Scientist: The target is a DUF4843 domain-containing protein from unclassified Bacteroidota, possibly a single domain of it.

Target sequence: MKQLFIYILLLFMTVACKKIDKLTHFYLNYQTRVTIEQTDISGISFDVRSSIIPTNSDSIFTAQHTSADHVNQIILKQVSLFIVNTDSIQPGTIQSIEIYVLGEGSSDKLIAWTYHITNEMYAPFILSTTTDDLIDYLKKPQIQYRIHGELSGDQVFNIILNIETQYFSSATIVSER

Starting minibinder: EPIDFDKYSPPEAIQLSLRRLYGGGGATPEERNELNQAFRRFMSAQTPEDYDEALEEFRELAERIERRRAERAQ

Here is the predicted structure of the unmutated complex.
């Protein structure tokens, strides 16, 4: 009985080692600023797009000894947001935010949100995020964000938002240099 | 009461700590700058090792700021 258990354990250990591919884990980080102008506001709602954001994903994959074809998943780890022009903007001005990622040939996808922003305009605010895999967006050379939200009331100044997104990637190592 | 980073996920712990230290007038402008810099290092981490280091740096800074707050209140 003990001899059989030892053999089974040893076999399991050797099979497990031979079947385990080497993984690499790394982050893809992006920052952008978006201005909400008076002409972007309809009633209390706004809907604006960021600049085009280069992903640099192929370069990052290569540096991590992997490639786009061997990325297993990319998930949105965190999104932070703060108002840049706090001298002009009162606390509580923004009530809700939705952030969508746009990709060429892909539909808009909601990736981050908050519907109950606190009145802490001077601190970065961390949003709720999707748990969906975002490989199809982050493998492409470019992404863009669309920001939809609601204001608490009339606003006479432009609002400048700083948005930081951090994606977690797990990939199989394909180059052992 | 200071945030126990062991009880929360990293983003929850950071969010609670930021709300506590920015809200209610706890942090000075200089301390807010320090927190912002530590937070940006966290958001810009490129590896899990850098992420863990940045998280630890944030926690230690938050604890130092909490101690300074307590000393100012005496």
């Amino acid at each position: 009985m003990k001899q059989l258990f030892i053999y089974i354990l040893l076999l399991f250990m050797t099979v497990a080692c031979k079947k385990i591919d080497k993984l690499t884990h790394f982050y893809l980080n992006y920052q952008t600023r978006v201005t909400i102008e008076q002409t972007d506001i309809s009633g209390i709602s706004f809907d604006v797009r960021s600049s085009i954001i280069p992903t640099n994903s192929d370069s990052i994959f290569t540096a991590q000894h992997t490639s786009a074809d061997h990325v297993n998943q990319i998930i949105l780890k965190q999104v932070s947001l703060f108002i840049v022009n706090t001298d002009s903007i009162q606390p509580g001005t923004i009530q809700s935010i939705e952030i969508y990622v746009l990709g060429e040939g892909s539909s808009d996808k909601l990736i981050a949100w908050t519907y109950h922003i606190t009145n802490e305009m001077y601190a970065p605010f961390i949003l709720s995020t999707t748990t969906d895999d975002l490989i199809d967006y982050l493998k492409k050379p470019q992404i863009q964000y669309r920001i939809h939200g609601e204001l608490s009331g009339d606003q006479v100044f432009n609002i400048i938002l700083n948005i930081e997104t951090q994606y977690f990637s797990s990939a199989t190592i394909v180059s052992e240099r | 009461e200071p945030i126990d980073f062991d009880k929360y996920s990293p983003p929850e712990a950071i969010q609670l700590s930021l709300r506590r230290l920015y809200g209610g007038g706890g942090a000075t402008p200089e301390e807010r700058n320090e927190l912002n810099q530590a937070f940006r290092r966290f958001m810009s981490a490129q590896t899990p090792e850098d992420y863990d280091e940045a998280l630890e740096e944030f926690r230690e800074l938050a604890e130092r700021i909490e101690r300074r707050r307590a000393e100012r209140a005496q």

Colleague: All structures and effects on binding discussed here are computer predictions, not laboratory measurements.

Scientist: What happens when the binder's Arg40 goes to Lys and Ala45 to Gly?

Colleague: That is expected to hurt badly, so the starting design remains the reference. Arg40, in helix 2, forms a salt bridge with target Glu164, and the backbone of loop residue Ala45 hydrogen-bonds to target Asn29. The variant has no reliable bound pose. Lysine's shorter reach or glycine's flexibility could be responsible.

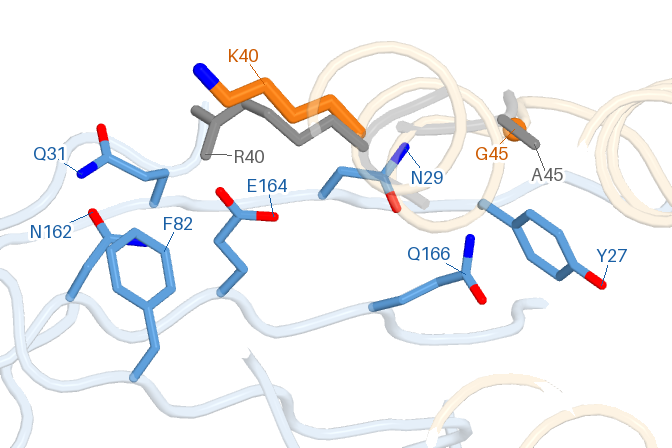
Ala45 to Gly and Arg40 to Lys near target Asn29 and Glu164, with old side chains gray, new ones orange and target residues blue. The close-ups each come from a single predicted structure, whose polar contacts are dashed; some don't hold up in repeat predictions, and the text doesn't count them.

Scientist: How about Gln15 to Tyr with Tyr22 to Asn, in helix 1?

Colleague: This pair is expected to hurt severely. Gln15 lies against target Phe125 and Ile126 and hydrogen-bonds to the Ile126 backbone, while Tyr22 rests on target Tyr122 and Ala123. The swaps remove an amide and a broad ring from those spots, but no dependable pose emerges to show which matters.

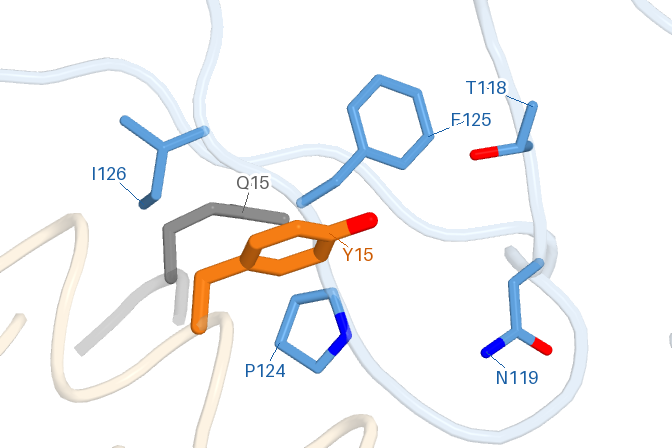
Gln15 to Tyr, with target Phe125 and Ile126.

Scientist: And Pro11 to Leu in helix 1, plus Tyr51 to Leu in helix 3?

Colleague: Those are expected to hurt. Leu11 keeps proline's contact with target Ile126 and also reaches target Gln78. Leu51 still meets target Tyr27, but loses tyrosine's packing on target Gln166 and, having no hydroxyl, its hydrogen bond to Gln78. Binder Gln15 also loses its hydrogen bond and its Phe125 contact, so the cost may be spread around.

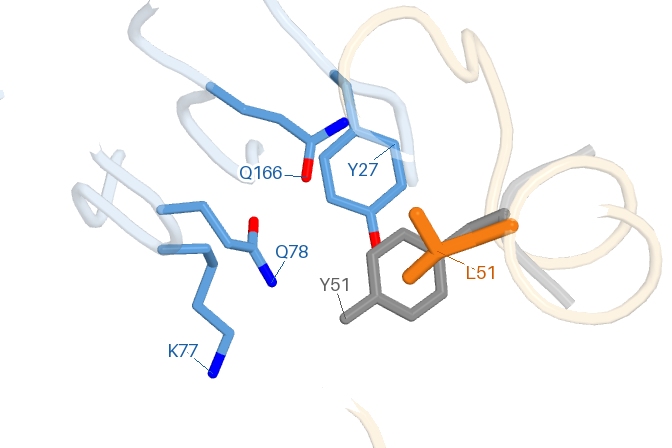
Tyr51 to Leu, with target Tyr27, Gln78 and Gln166.

Scientist: What about Arg19 to Ala with Tyr22 to Asn?

Colleague: It is expected to hurt. In helix 1, Arg19 lies against target Thr118 and forms a salt bridge with target Glu120, whereas alanine makes no lasting contact. Asn22 only grazes target Ala123, where tyrosine covered that residue and Tyr122. Binder Ala45 gains a contact with target Tyr27, but the smaller side chains probably leave too much loop uncovered.

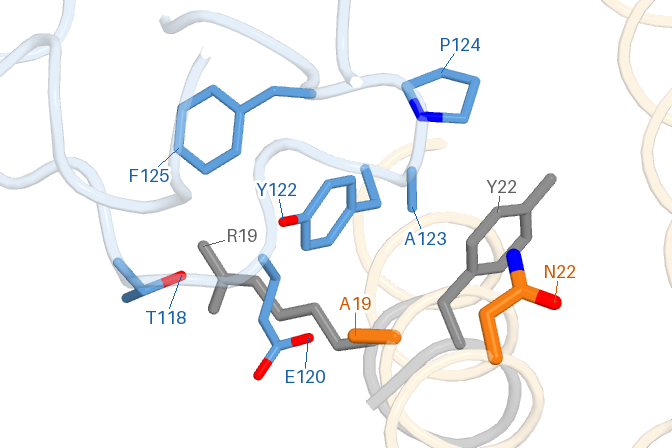
Tyr22 to Asn and Arg19 to Ala, with target Thr118, Glu120, Tyr122 and Ala123.

Scientist: In helix 2, what do Glu31 to Gly and Phe42 to Tyr do?

Colleague: They are expected to hurt a great deal, and no convincing complex forms. Binder Glu31 has no steady contact with the target, but glycine can weaken a helix. Phe42 sits against target Gln78, with its backbone hydrogen-bonded to target Gln166, and an added hydroxyl might not fit there.

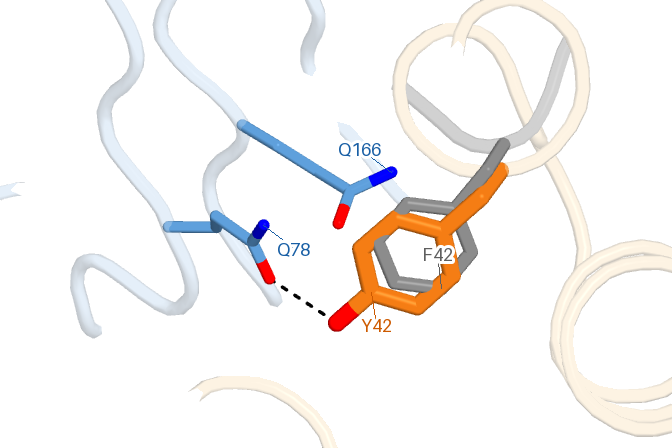
Phe42 to Tyr, with target Gln78 and Gln166.

Scientist: Suppose Arg40 goes to Asn and Gln46 to Leu.

Colleague: The swaps are expected to hurt sharply, leaving the binder's placement uncertain. Short, neutral asparagine cannot reproduce the salt bridge to target Glu164. Gln46, in the loop after helix 2, pairs backbone to backbone with target Tyr27. Leucine could in principle do that too, so the contacts don't explain any part it plays.

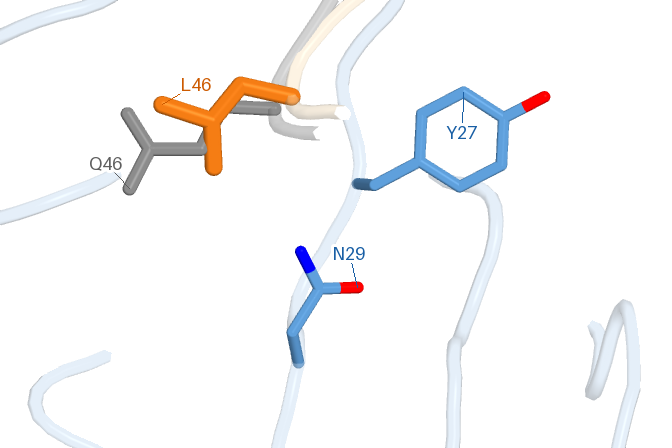
Gln46 to Leu, with target Tyr27 and Asn29.

Scientist: And Arg40 to Leu with Ser44 to Ala?

Colleague: Again, expected to hurt badly, with no trustworthy pose. Ser44, at the end of helix 2, bonds to target Asn29 through its backbone, which alanine retains. I suspect the loss of arginine's charge beside target Glu164, though neither swap appears alone.

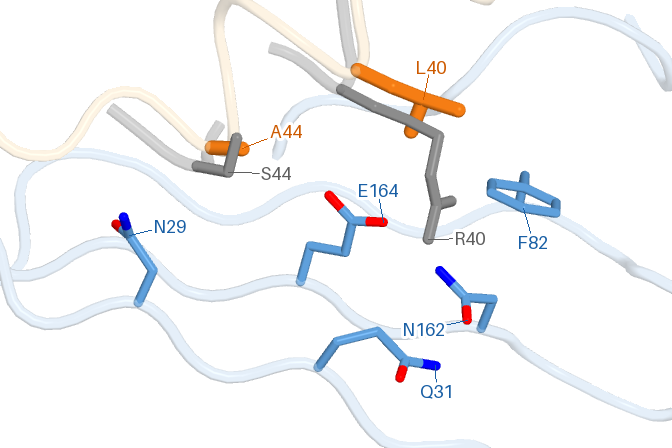
Arg40 to Leu and Ser44 to Ala, with target Asn29, Phe82 and Glu164.

Scientist: What about Arg19 to Gln, Asn36 to Phe and Phe39 to Asn together?

Colleague: That combination is expected to help, and it becomes the reference. In helix 2, Asn36 only brushed target Pro124, whereas Phe36 packs against it and target Phe82. Phe39 covered target Ser80, Pro124 and Ile126; Asn39 still touches Pro124 and hydrogen-bonds to target Gln78 and Ser80. The likely benefit is a ring on the nonpolar patch and an amide beside polar side chains, although no single swap can take the credit.

Scientist: Is anything given up?

Colleague: Gln19 hardly reaches target Glu120, so that salt bridge is evidently dispensable here. Binder Pro11 leaves target Ile126, and binder Tyr51 loses its hydrogen bond to Gln78. Binder Met43 trades its backbone bond to target Gln166 for packing on that residue and Thr165.

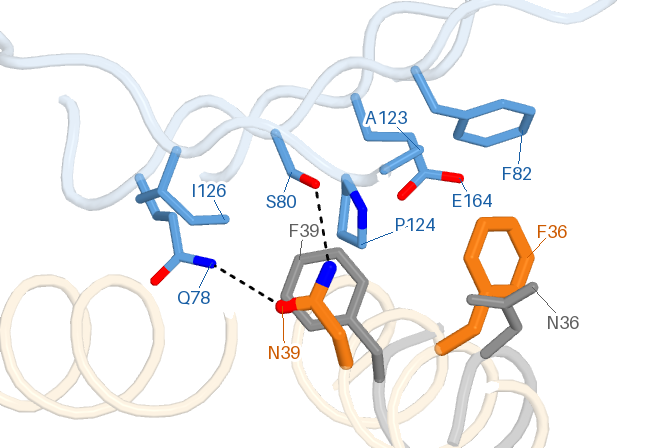
Phe39 to Asn and Asn36 to Phe, with target Gln78, Ser80, Phe82 and Pro124.

Scientist: From there, how do Phe36 to Leu and Thr47 to Glu fare?

Colleague: They are expected to hurt greatly. Leu36 fails to hold the ring's contacts with target Phe82 and Pro124, and binder Asn39 loses its bond to target Gln78. Loop residue 47 goes from skimming target Tyr27 to hydrogen-bonding with target Gln64. That new bond apparently cannot make up for the losses.

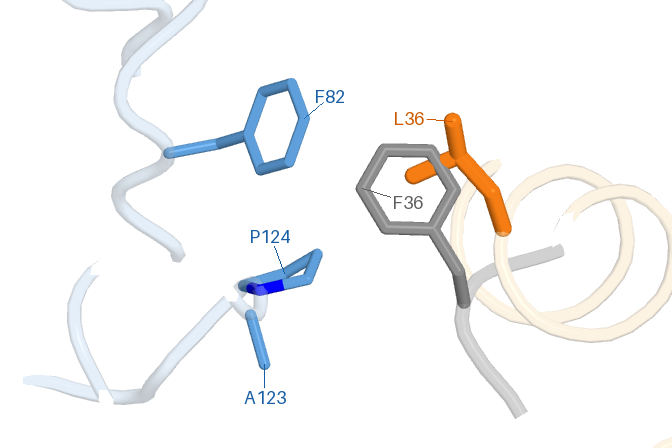
Phe36 to Leu, with target Phe82, Ala123 and Pro124.

Scientist: What of Gly24 to Pro with Pro48 to Glu?

Colleague: This design is expected to help and takes over as the reference. At the start of helix 3, Glu48 keeps proline's packing on target His25 and adds a hydrogen bond to it, a plausible source of the gain. Position 24 makes no steady target contact either way, though proline may stiffen its loop. Binder Arg40 now also sits near the similarly charged target Arg33.

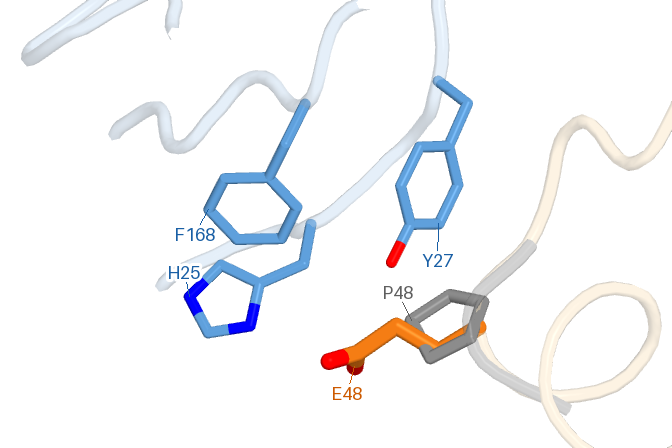
Pro48 to Glu, with target His25, Tyr27 and Phe168.

Scientist: And Leu18 to Phe with Arg40 to Asp?

Colleague: These are expected to hurt. In helix 1, Leu18 spans target Pro124 and Ile126, while Phe18 meets Ala123 and Pro124 but leaves Ile126. Asp40 gives up arginine's packing on target Phe82 and puts a negative charge beside target Glu164. Repulsion replacing a salt bridge probably contributes, although the binder still docks.

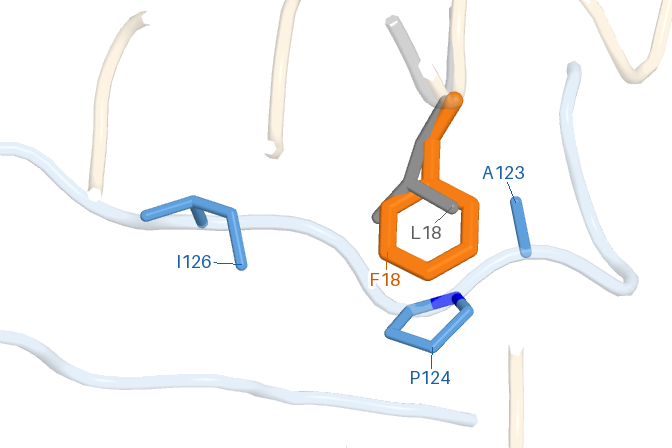
Leu18 to Phe, with target Ala123, Pro124 and Ile126.

Scientist: How about Gln15 to Tyr, Leu18 to Tyr and Tyr51 to Ile?

Colleague: The set is expected to hurt heavily. Tyr15 touches target Ile126 but lacks glutamine's bond to its backbone, while Tyr18 keeps leucine's partners. Ile51 retains target Tyr27 and loses Gln166. Binder Glu48 shifts its hydrogen bond from target His25 to Tyr27, and binder Arg40 leaves target Phe82. Each design with Tyr15, or without Tyr51, does worse, suggesting that the original side chains fit better.

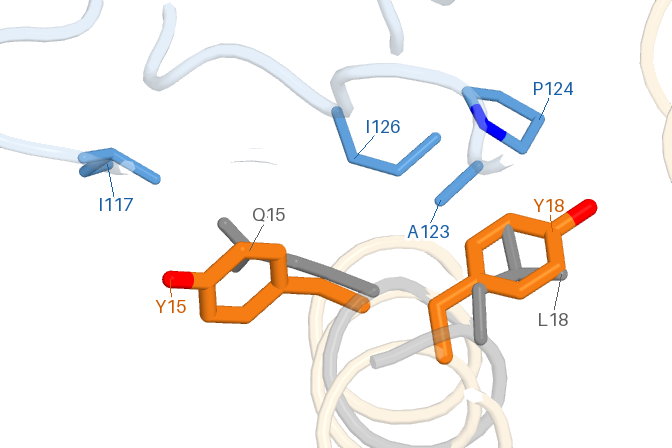
Leu18 to Tyr and Gln15 to Tyr, with target Pro124 and Ile126.

Scientist: What do Ile14 to Glu, Asn39 to Thr and Glu48 to Asp give?

Colleague: They are expected to hurt a lot. In helix 1, position 14 exchanges nonpolar packing on target Ile126 for a hydrogen bond to target Gln78. Thr39 touches target Pro124 but drops asparagine's bonds to Gln78 and Ser80. The shorter Asp48 bonds to target Tyr27 instead of His25. The binder's backbone gains bonds to target Gln166, but these seem a poor exchange.

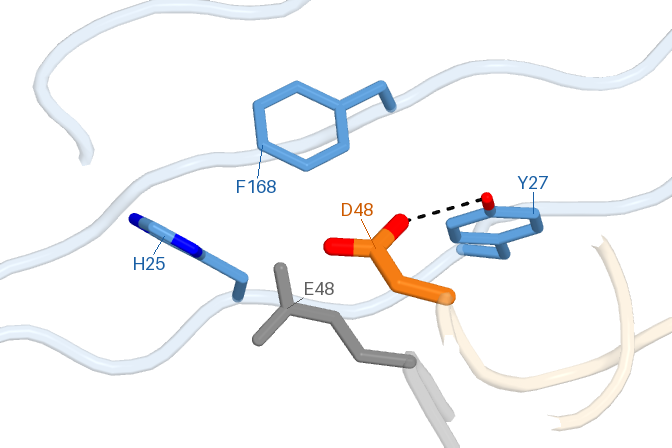
Glu48 to Asp, with target His25 and Tyr27.

Scientist: And Phe36 to Trp with Glu48 to Asp?

Colleague: That is expected to hurt severely, with no credible pose. Tryptophan may be too bulky for phenylalanine's place on target Phe82 and Pro124, and aspartate may be too short for target His25. With the Leu36 design also faring poorly, phenylalanine looks the best fit of those tried.

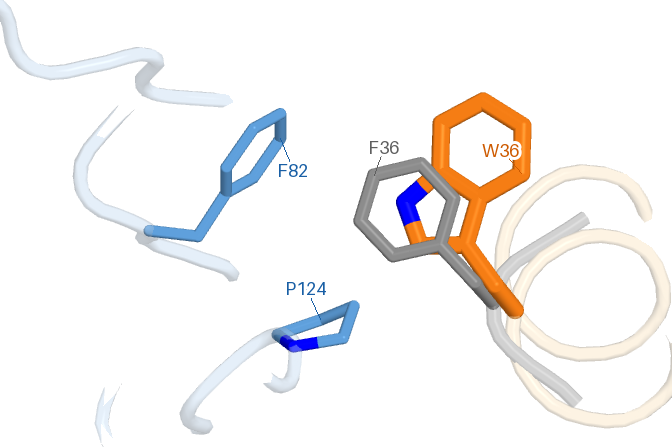
Phe36 to Trp, with target Phe82 and Pro124.

Scientist: What about Arg32 to Tyr, Asn39 to Trp and Glu48 to Leu?

Colleague: Together they are expected to hurt. Position 32, in helix 2, just grazes the target, at Met121 before and Ala123 after. Trp39 packs on target Phe82, Pro124 and Glu164, and Leu48 on target His25, Tyr27 and Phe168, but the hydrogen bonds from those positions vanish. Binder Ile14 and Leu18 leave target Ile126, and binder Tyr22 leaves Ala123. The added bulk may be displacing helix 1.

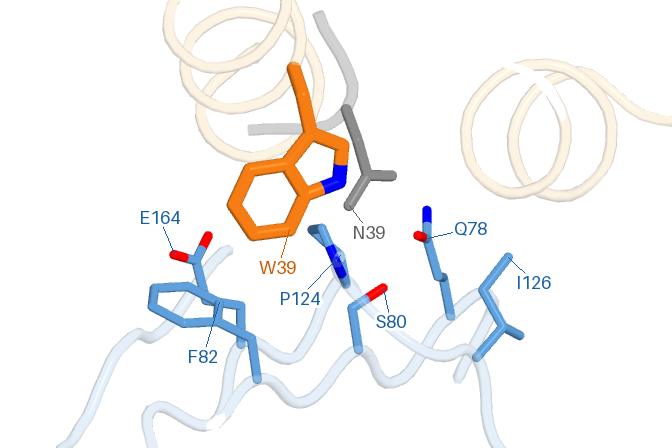
Asn39 to Trp, with target Gln78, Ser80, Phe82, Pro124 and Glu164.

Scientist: How do Pro11 to Lys and Arg40 to Tyr do?

Colleague: They are expected to hurt badly, and the bound pose becomes unreliable. In the reference, Pro11 rests on target Gln78, while Arg40 lies on target Phe82 and pairs with Glu164. Tyrosine could offer packing but not the charge. Every design replacing Arg40 does worse, though always alongside another swap.

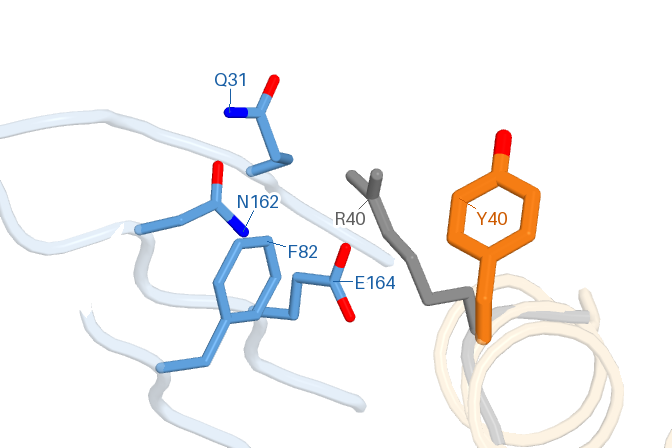
Arg40 to Tyr, with the variant laid onto the earlier design's pose, near target Phe82 and Glu164.

Scientist: And Ala54 to Arg with Leu61 to Ile?

Colleague: These are expected to help, making this design the reference. Both lie in helix 3 and have no steady target contact before or after, so the contacts don't explain the gain. An effect on the binder's own fold is possible.

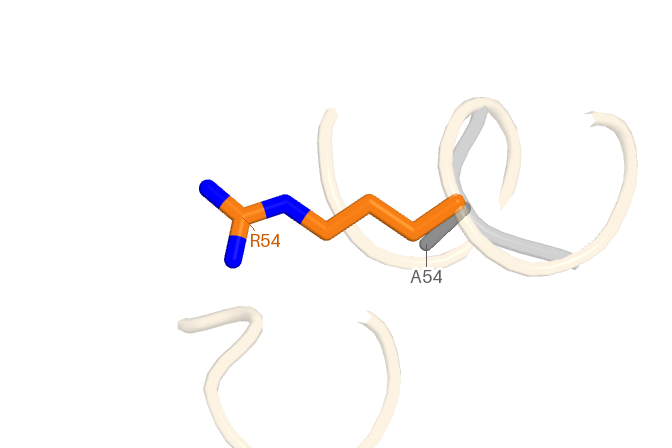
Ala54 to Arg, with no target residue close enough to be drawn.

Scientist: Which design comes out best overall?

Colleague: That one, with a confidently modelled interface and predicted binding far better than the start. It carries Arg19 to Gln, Gly24 to Pro, Asn36 to Phe, Phe39 to Asn, Pro48 to Glu, Ala54 to Arg and Leu61 to Ile.

Final sequence: EPIDFDKYSPPEAIQLSLQRLYGPGGATPEERNELFQANRRFMSAQTEEDYDERLEEFREIAERIERRRAERAQ

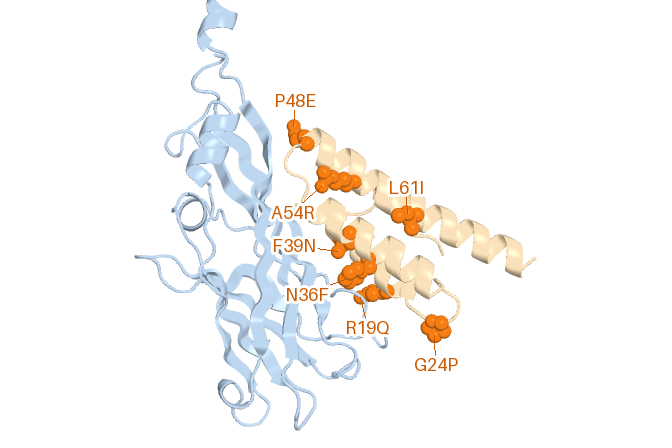
The whole final complex, with the target pale blue, the binder pale orange and side chains that differ from the start as orange spheres.

Scientist: So what does this target want from a binder?

Colleague: Along helix 1, the predictions favor nonpolar Ile14 and Leu18 against target Ile126, Gln15's amide bonding to that residue's backbone, and Tyr22's ring over target Met121 to Ala123. In helix 2, they favor Phe36 on target Phe82 and Pro124, a small amide at 39 for target Gln78 and Ser80, and Arg40 for target Glu164. Binder Phe42 and Met43 pack on the target's strands, while the backbone of binder residues 44 to 46 bonds to target Asn29 and Tyr27. In helix 3, they favor Glu48 for target His25 and Tyr51 across target Tyr27 and Gln166.

The predictions argue against replacing Arg40, even with lysine, as well as against resizing Phe36, shortening Glu48, shrinking Tyr22 or Tyr51, and trading the hydrogen bonds at 15 and 39 for bulk. Since the swaps come in groups, each preference for a single position remains an inference.